User: The target is a DUF721 domain-containing protein from a Phycisphaerae bacterium.

Target sequence: MDDNTSKIERLQNWRAWKKPNLRVDQVMNSFCRSLKKSSKQLVQVQDAWLELIPNQLSTVSMPIALRNGTVEVIVDGAPTAYQVNRLIRAGLLRELQQRCSGSLQKIKVRVE

Starting minibinder: MSKQTKKELKFLEKIVKEIMKEIKKYEKSSKSALYRLLPRAARNYKENAKKFKDKKLKRELKMLYLAFFQIIIEFIKKAKN

Here is the predicted structure of the unmutated complex.
Amino acid sequence: MDDNTSKIERLQNWRAWKKPNLRVDQVMNSFCRSLKKSSKQLVQVQDAWLELIPNQLSTVSMPIALRNGTVEVIVDGAPTAYQVNRLIRAGLLRELQQRCSGSLQKIKVRVE
Amino acid sequence: MSKQTKKELKFLEKIVKEIMKEIKKYEKSSKSALYRLLPRAARNYKENAKKFKDKKLKRELKMLYLAFFQIIIEFIKKAKN
């Protein structure tokens, strides 16, 4: 890390911490720390989902868990489940495997 | 910083404040309500991302929403109903 860049970042974070109201900088830092503690593989899948899935479906579906190589995706209803399953048959699993570390073996769809 | 980038930064700050307000509601929210919030948050990300041109701010917006998804998932794990 560049010494000057690191000093500037620390000074900016210190200034934000001193302000009386919750600052965007402090909130962003807290969110980044929370993200670092989360499953990196699930976050990669969610990142890839946002890029790969058509907007019409990505606003009604979300990967929520990754267990034993199975990605669990929630959807808002049966029509969405049908469309996501069609994408799976068309190669969505392979697309996710190319973008994510770890072993992805299956996508399981669940209505919530 | 350009005039456009300053506008985008203020918009990002507004989004952060709105997310913080939403999170305060989650301890009272049902598991079913929380599940529906995840795709809604993804929709909000997609709509908001269109309004950003600055690459650093677009990346920060994406990181914000990825973290937001994890926070909602944690509340789902803890919710009883």

Model: All the structures here are computer models, and the binding outcomes drawn from them are predictions, not measurements.

User: What does E13->L + Y35->L do to the starting binder?

Model: It gives a large predicted loss. Originally, E13 in binder helix 1 rests against target V24, while Y35 in helix 2 lies on target I74 and E112 and hydrogen-bonds to R110. Leucine lacks tyrosine's ring and hydroxyl, which may matter, but the variant cannot be placed reliably and neither mutation is isolated.

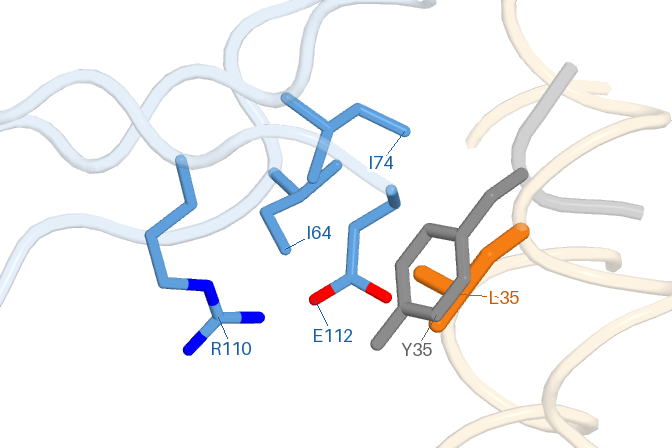
Y35->L, with the old side chain in gray, the new one in orange, and target I64, I74, R110 and E112 in blue. These views use one predicted model apiece and draw its polar contacts as dashes; only those that persist from model to model count as bonds in the text.

User: What about E60->Y + F69->H, both in helix 3?

Model: The pair is predicted to weaken binding greatly. Binder E60 only grazes target M28, whereas F69 sits against target Q46, L50 and M62. A polar histidine may suit that largely greasy patch poorly, though there is no dependable model of the new contacts.

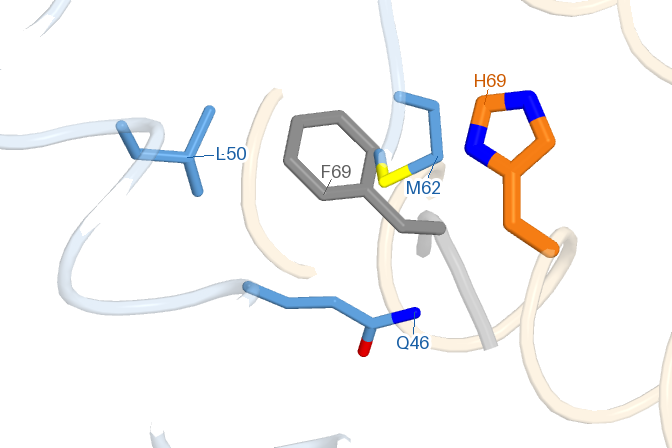
F69->H beside target Q46, L50 and M62.

User: And E60->M + L66->R?

Model: The predicted loss is large, and the binding arrangement becomes uncertain. Binder E60 contributes little contact, but L66 in helix 3 nestles among target L35, V43, Q46 and D47. Putting a charge into that partly hydrophobic site is a plausible cause.

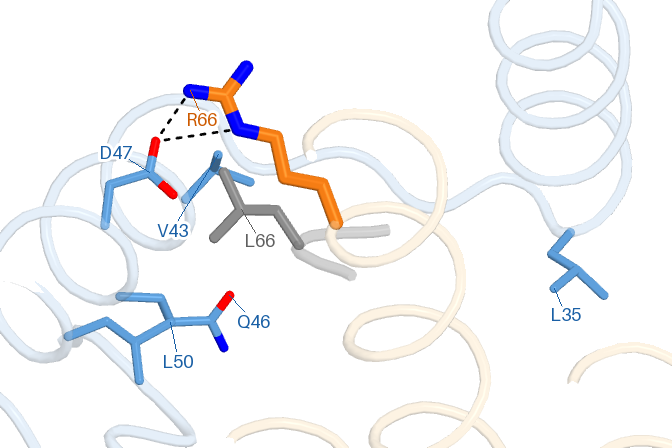
L66->R among target L35, V43, Q46, D47 and L50.

User: How does R40->H + Q70->L fare?

Model: Binding is predicted to weaken sharply. Binder R40 in helix 2 just brushes target T59, and histidine finds no stable partner. In helix 3, Q70 touches target S38 and V43 and hydrogen-bonds to Q46. Leucine cannot make that bond and settles against target F31, L35 and V43. The binder shifts and its helix 1 contacts rearrange, suggesting that a polar residue at 70 helps hold it in register.

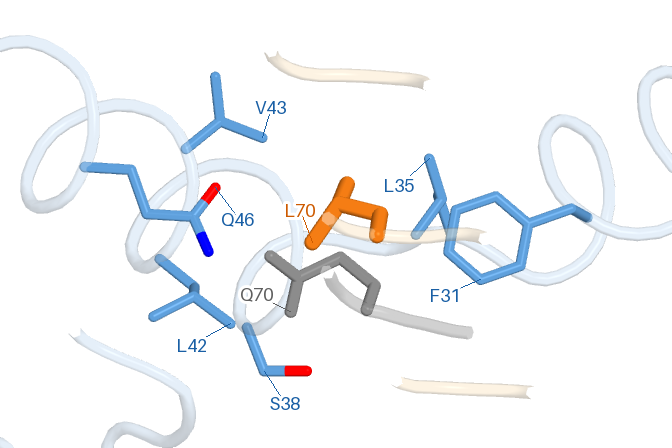
Q70->L with target F31, L35, S38, V43 and Q46.

User: What happens with L64->H + Q70->N?

Model: This brings a large predicted loss, with no trustworthy placement. Binder L64 in helix 3 lies against target M28 and F31, nonpolar neighbors that probably suit histidine poorly. Asparagine also shortens the amide side chain that reaches target Q46, so the two effects are entangled.

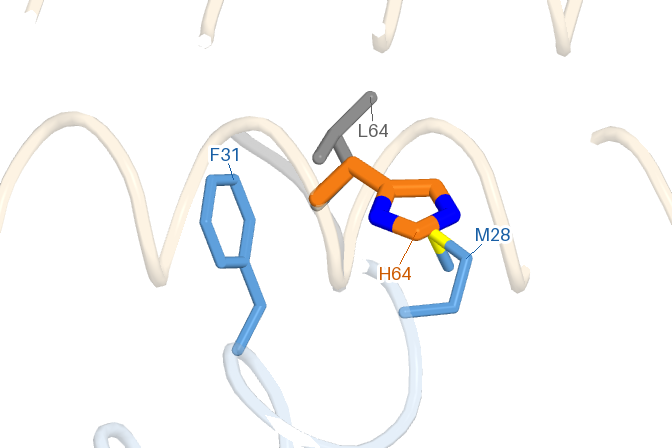
L64->H near target M28 and F31, with the variant overlaid on the earlier pose.

User: What does E13->H + I73->V give?

Model: A large predicted loss. Binder position 13 loses its contact with target V24. In helix 3, valine at 73 still touches target I64, as isoleucine does. The smaller side chain may fit less snugly, but the contacts alone hardly explain so big a drop.

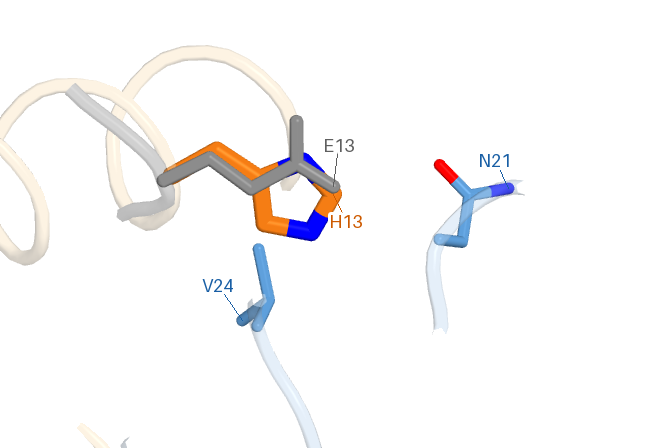
E13->H near target N21 and V24.

User: How about L66->Y + Q70->N?

Model: It is predicted to weaken binding substantially. Binder Y66 gains target L50 and a hydrogen bond to D47 but gives up L35. Binder N70 hydrogen-bonds to target S38 and Q46 while leaving V43, and binder F69 parts from target Q46. The added hydrogen bonds apparently do not make up for the altered packing.

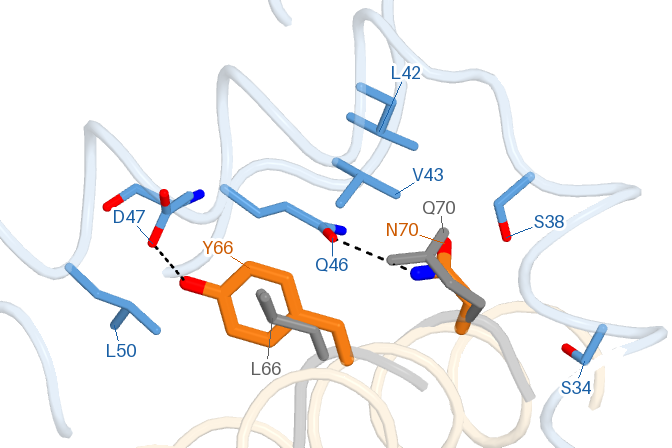
L66->Y + Q70->N with target S38, V43, Q46, D47 and L50.

User: And M20->E + Q70->N?

Model: This is a predicted gain, and the variant replaces the starting design as the incumbent. In helix 1, binder M20 touches target V27 and F31; glutamate keeps V27, drops F31 and forms a salt bridge with target R23. Binder N70 retains target S38 and the hydrogen bond to Q46, though it loses V43, and binder F69 again leaves Q46. The new charge pair may help, but either mutation could be responsible. Both carry forward.

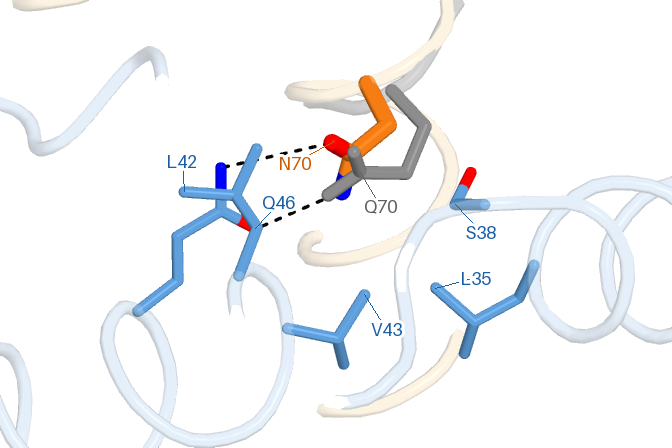
Q70->N with target L35, S38, L42, V43 and Q46.

User: What does L38->K + R59->I do to that incumbent?

Model: It causes a large predicted loss and leaves the complex poorly defined. Binder L38 in helix 2 leans on target M62, while binder R59 has no lasting target contact. Replacing a hydrophobic contact with a charged lysine seems the likelier problem.

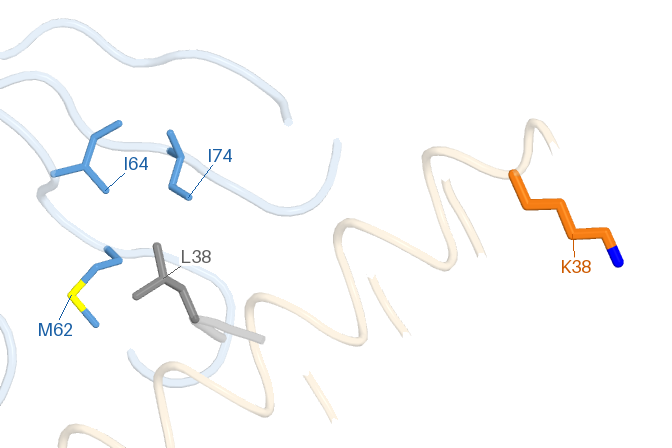
L38->K near target M62, I64 and I74, with the variant overlaid on the earlier pose.

User: What about E20->D + K62->P?

Model: Predicted binding weakens greatly, and no reliable arrangement emerges. Binder E20 pairs with target R23, and K62 in helix 3 forms salt bridges with target D47 and E51. Aspartate has less reach than glutamate, while proline removes a positive charge and tends to break helices. Either could contribute.

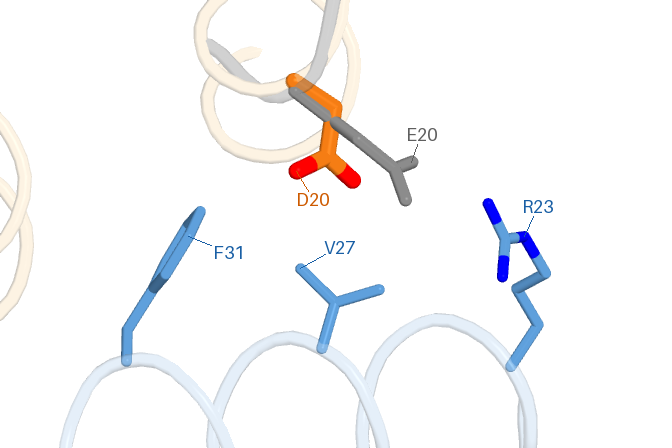
E20->D near target R23, V27 and F31, with the variant superimposed on the earlier pose.

User: How does Y35->F + K62->R compare?

Model: It shows a large predicted loss. Binder F35 keeps tyrosine's contacts with target I74 and E112. Binder R62 keeps the salt bridge to target D47 and hydrogen-bonds to its backbone, but loses E51. The binder moves, and helix 1 sheds contacts with target V24 and F31. Even conservative mutations can apparently disturb distant parts of an interface.

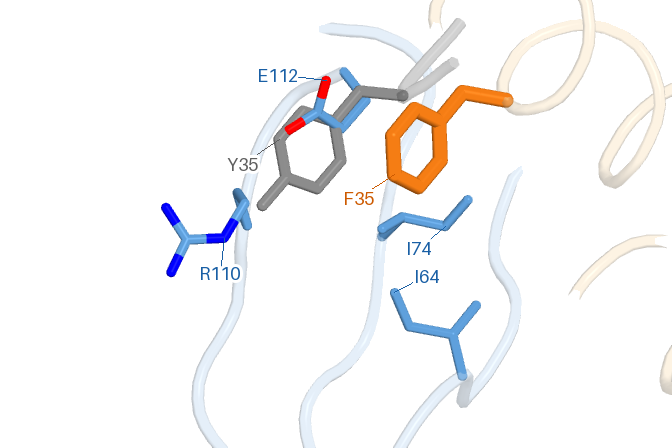
Y35->F beside target I64, I74, R110 and E112.

User: And R59->K + N70->Q?

Model: This is predicted to weaken binding. Neither residue at binder position 59, in helix 3, holds on to the target. Glutamine at 70 regains target V43 and keeps S38 and Q46, but the binder shifts: its F69 recovers target Q46, while its K46 and L66 lose packing against target N55 and L35, respectively. This hints that the shorter amide fits better, although R59->K may play a part.

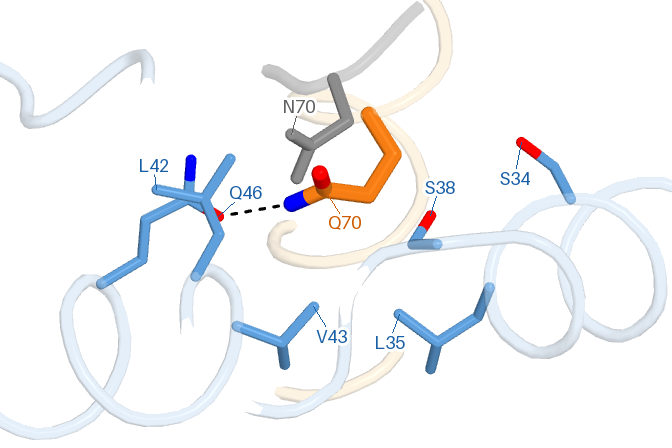
N70->Q with target L35, S38, V43 and Q46.

User: What comes of E60->R + K62->R?

Model: A large predicted loss, without a convincing bound position. In the incumbent, E60 skims target M28 and K62 bridges target D47 and E51. Both variants with arginine at 62 fare badly, so positive charge alone may not be enough there, though neither tests it separately.

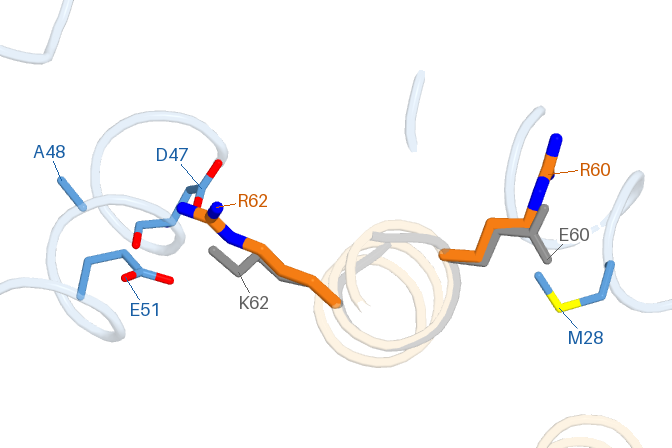
E60->R + K62->R near target M28, D47 and E51, with the variant overlaid on the earlier pose.

User: How about Y35->W + L66->Y?

Model: The pair is predicted to weaken binding severely, and its contacts cannot be assigned with confidence. Binder Y35 normally meets target I74 and E112, and L66 meets target L35, Q46 and D47. Both replacements are bulkier, so crowding is a reasonable guess.

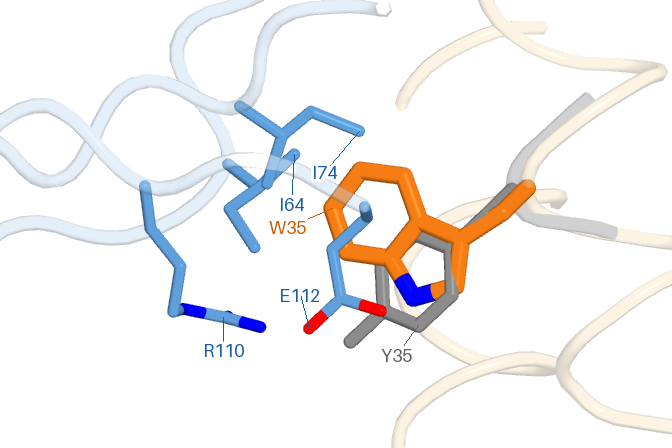
Y35->W near target I64, I74, R110 and E112, with the variant superimposed on the earlier pose.

User: What happens with P39->L + E60->M?

Model: Binding is predicted to strengthen, and both mutations join the incumbent. In helix 2, binder P39 touches target V60; leucine also reaches S61, I74 and D76, in and beside the target's strands. At binder position 60, methionine turns a glancing contact with target M28 into steady packing. Elsewhere, binder K62 presses against target D47, while binder V16 loses target V24 and M28, and binder K46 loses packing with target N55. Better hydrophobic coverage plausibly explains the gain, with each mutation's share unknown.

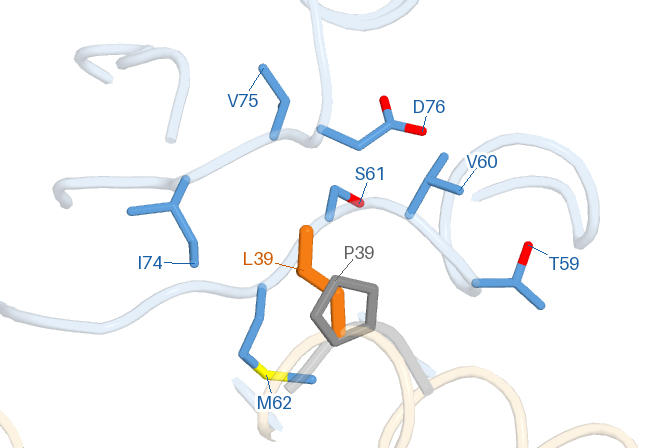
P39->L with target V60, S61, I74 and D76.

User: And V16->I + E20->M?

Model: The result is a predicted gain, making this variant the incumbent. In helix 1, isoleucine at 16 keeps valine's contact with target V27 and extends to M28. The restored methionine at 20 trades target V27 and the R23 salt bridge for F31, and binder K62 loses its added packing against target D47. The R23 bridge thus looks dispensable here, perhaps because nonpolar contact along the target helix compensates.

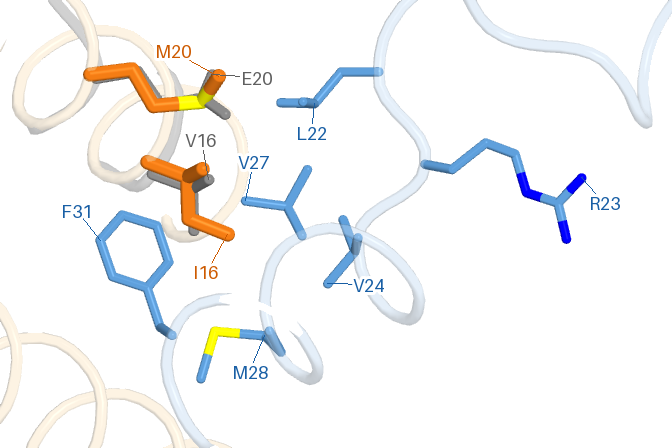
V16->I + E20->M with target R23, V27, M28 and F31.

User: What does L9->E + L66->K do?

Model: It produces a large predicted loss. Binder L9 in helix 1 touches target V24, and glutamate does not. Lysine at 66 forms a salt bridge with target D47 and meets V43, but abandons leucine's packing against L35 and Q46. The binder shifts, pulling I16 from target M28 and M20 from target F31. A new salt bridge seems poor compensation for those hydrophobic contacts.

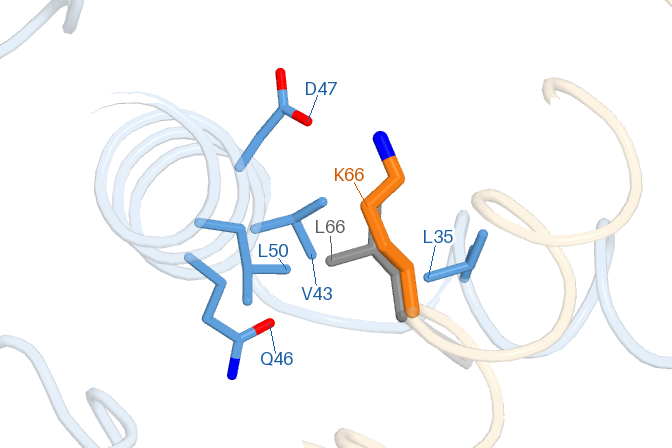
L66->K among target L35, V43, Q46, D47 and L50.

User: How does L66->M + I73->V fare?

Model: It is predicted to weaken binding greatly. Binder M66 keeps target Q46 and D47 but misses L35, while V73 still touches target I64. Leucine's branched shape may matter as well as its hydrophobicity. However, I73->V appears in an earlier large loss too, so it could share the blame.

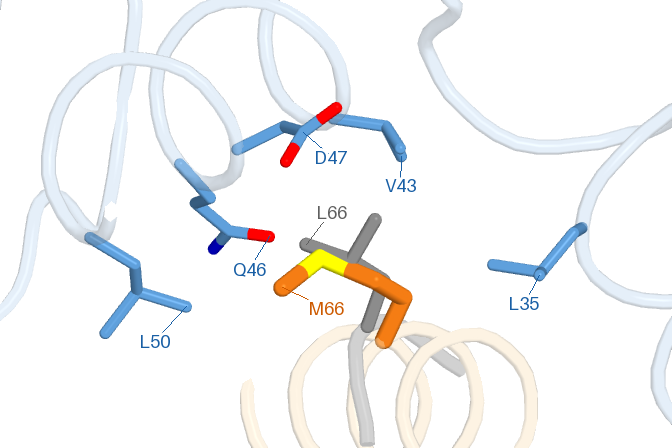
L66->M among target L35, V43, Q46, D47 and L50.

User: Which design is best overall?

Model: The incumbent that follows V16->I + E20->M, with a large predicted gain over the start and a confidently modeled interface. Since position 20 returns to methionine, its net mutations are V16->I + P39->L + E60->M + Q70->N.

Final sequence: MSKQTKKELKFLEKIIKEIMKEIKKYEKSSKSALYRLLLRAARNYKENAKKFKDKKLKRMLKMLYLAFFNIIIEFIKKAKN

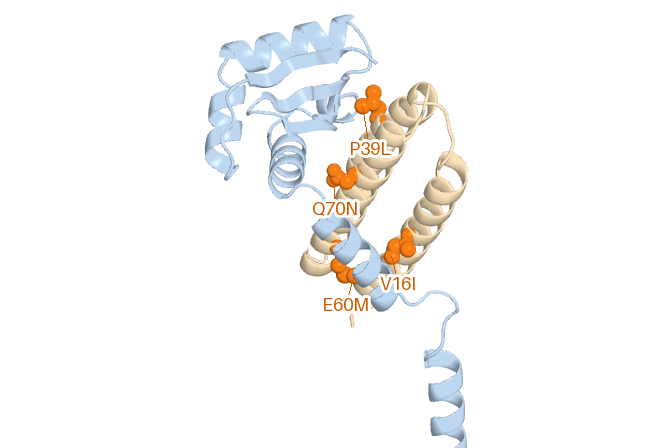
The whole final complex, with the target in pale blue, the binder in pale orange, and side chains that differ from the start as orange spheres.

User: What does this target want from a binder?

Model: The predictions favor well-fitted hydrophobic side chains on two surfaces, though the paired mutations make each positional preference an inference. On the target's helical surface, binder L9, I16, I19, M20, I23, M60, L64, A67 and I71 cover target V24, V27, M28 and F31, while binder L66 reaches target L35. On and beside the strands, binder Y35, L38, L39, F69 and I73 supply aromatic and aliphatic cover for target V60, M62, I64 and I74.

They also favor a few precisely placed polar groups: a short amide at binder 70 for target Q46, lysine at 62 for target D47, and tyrosine at 35 for target R110. Binder K46, which no variant changes, hydrogen-bonds to target N55 and the backbone of L50.

The models argue against putting charge or histidine at hydrophobic binder positions 9, 38, 64 and 69, leucine at 70, or proline or arginine at 62. Every variant replacing binder E13, Y35, L66 or I73 also brings a large predicted loss. An extra hydrogen bond or salt bridge is no guarantee of a predicted gain, especially when nearby packing suffers.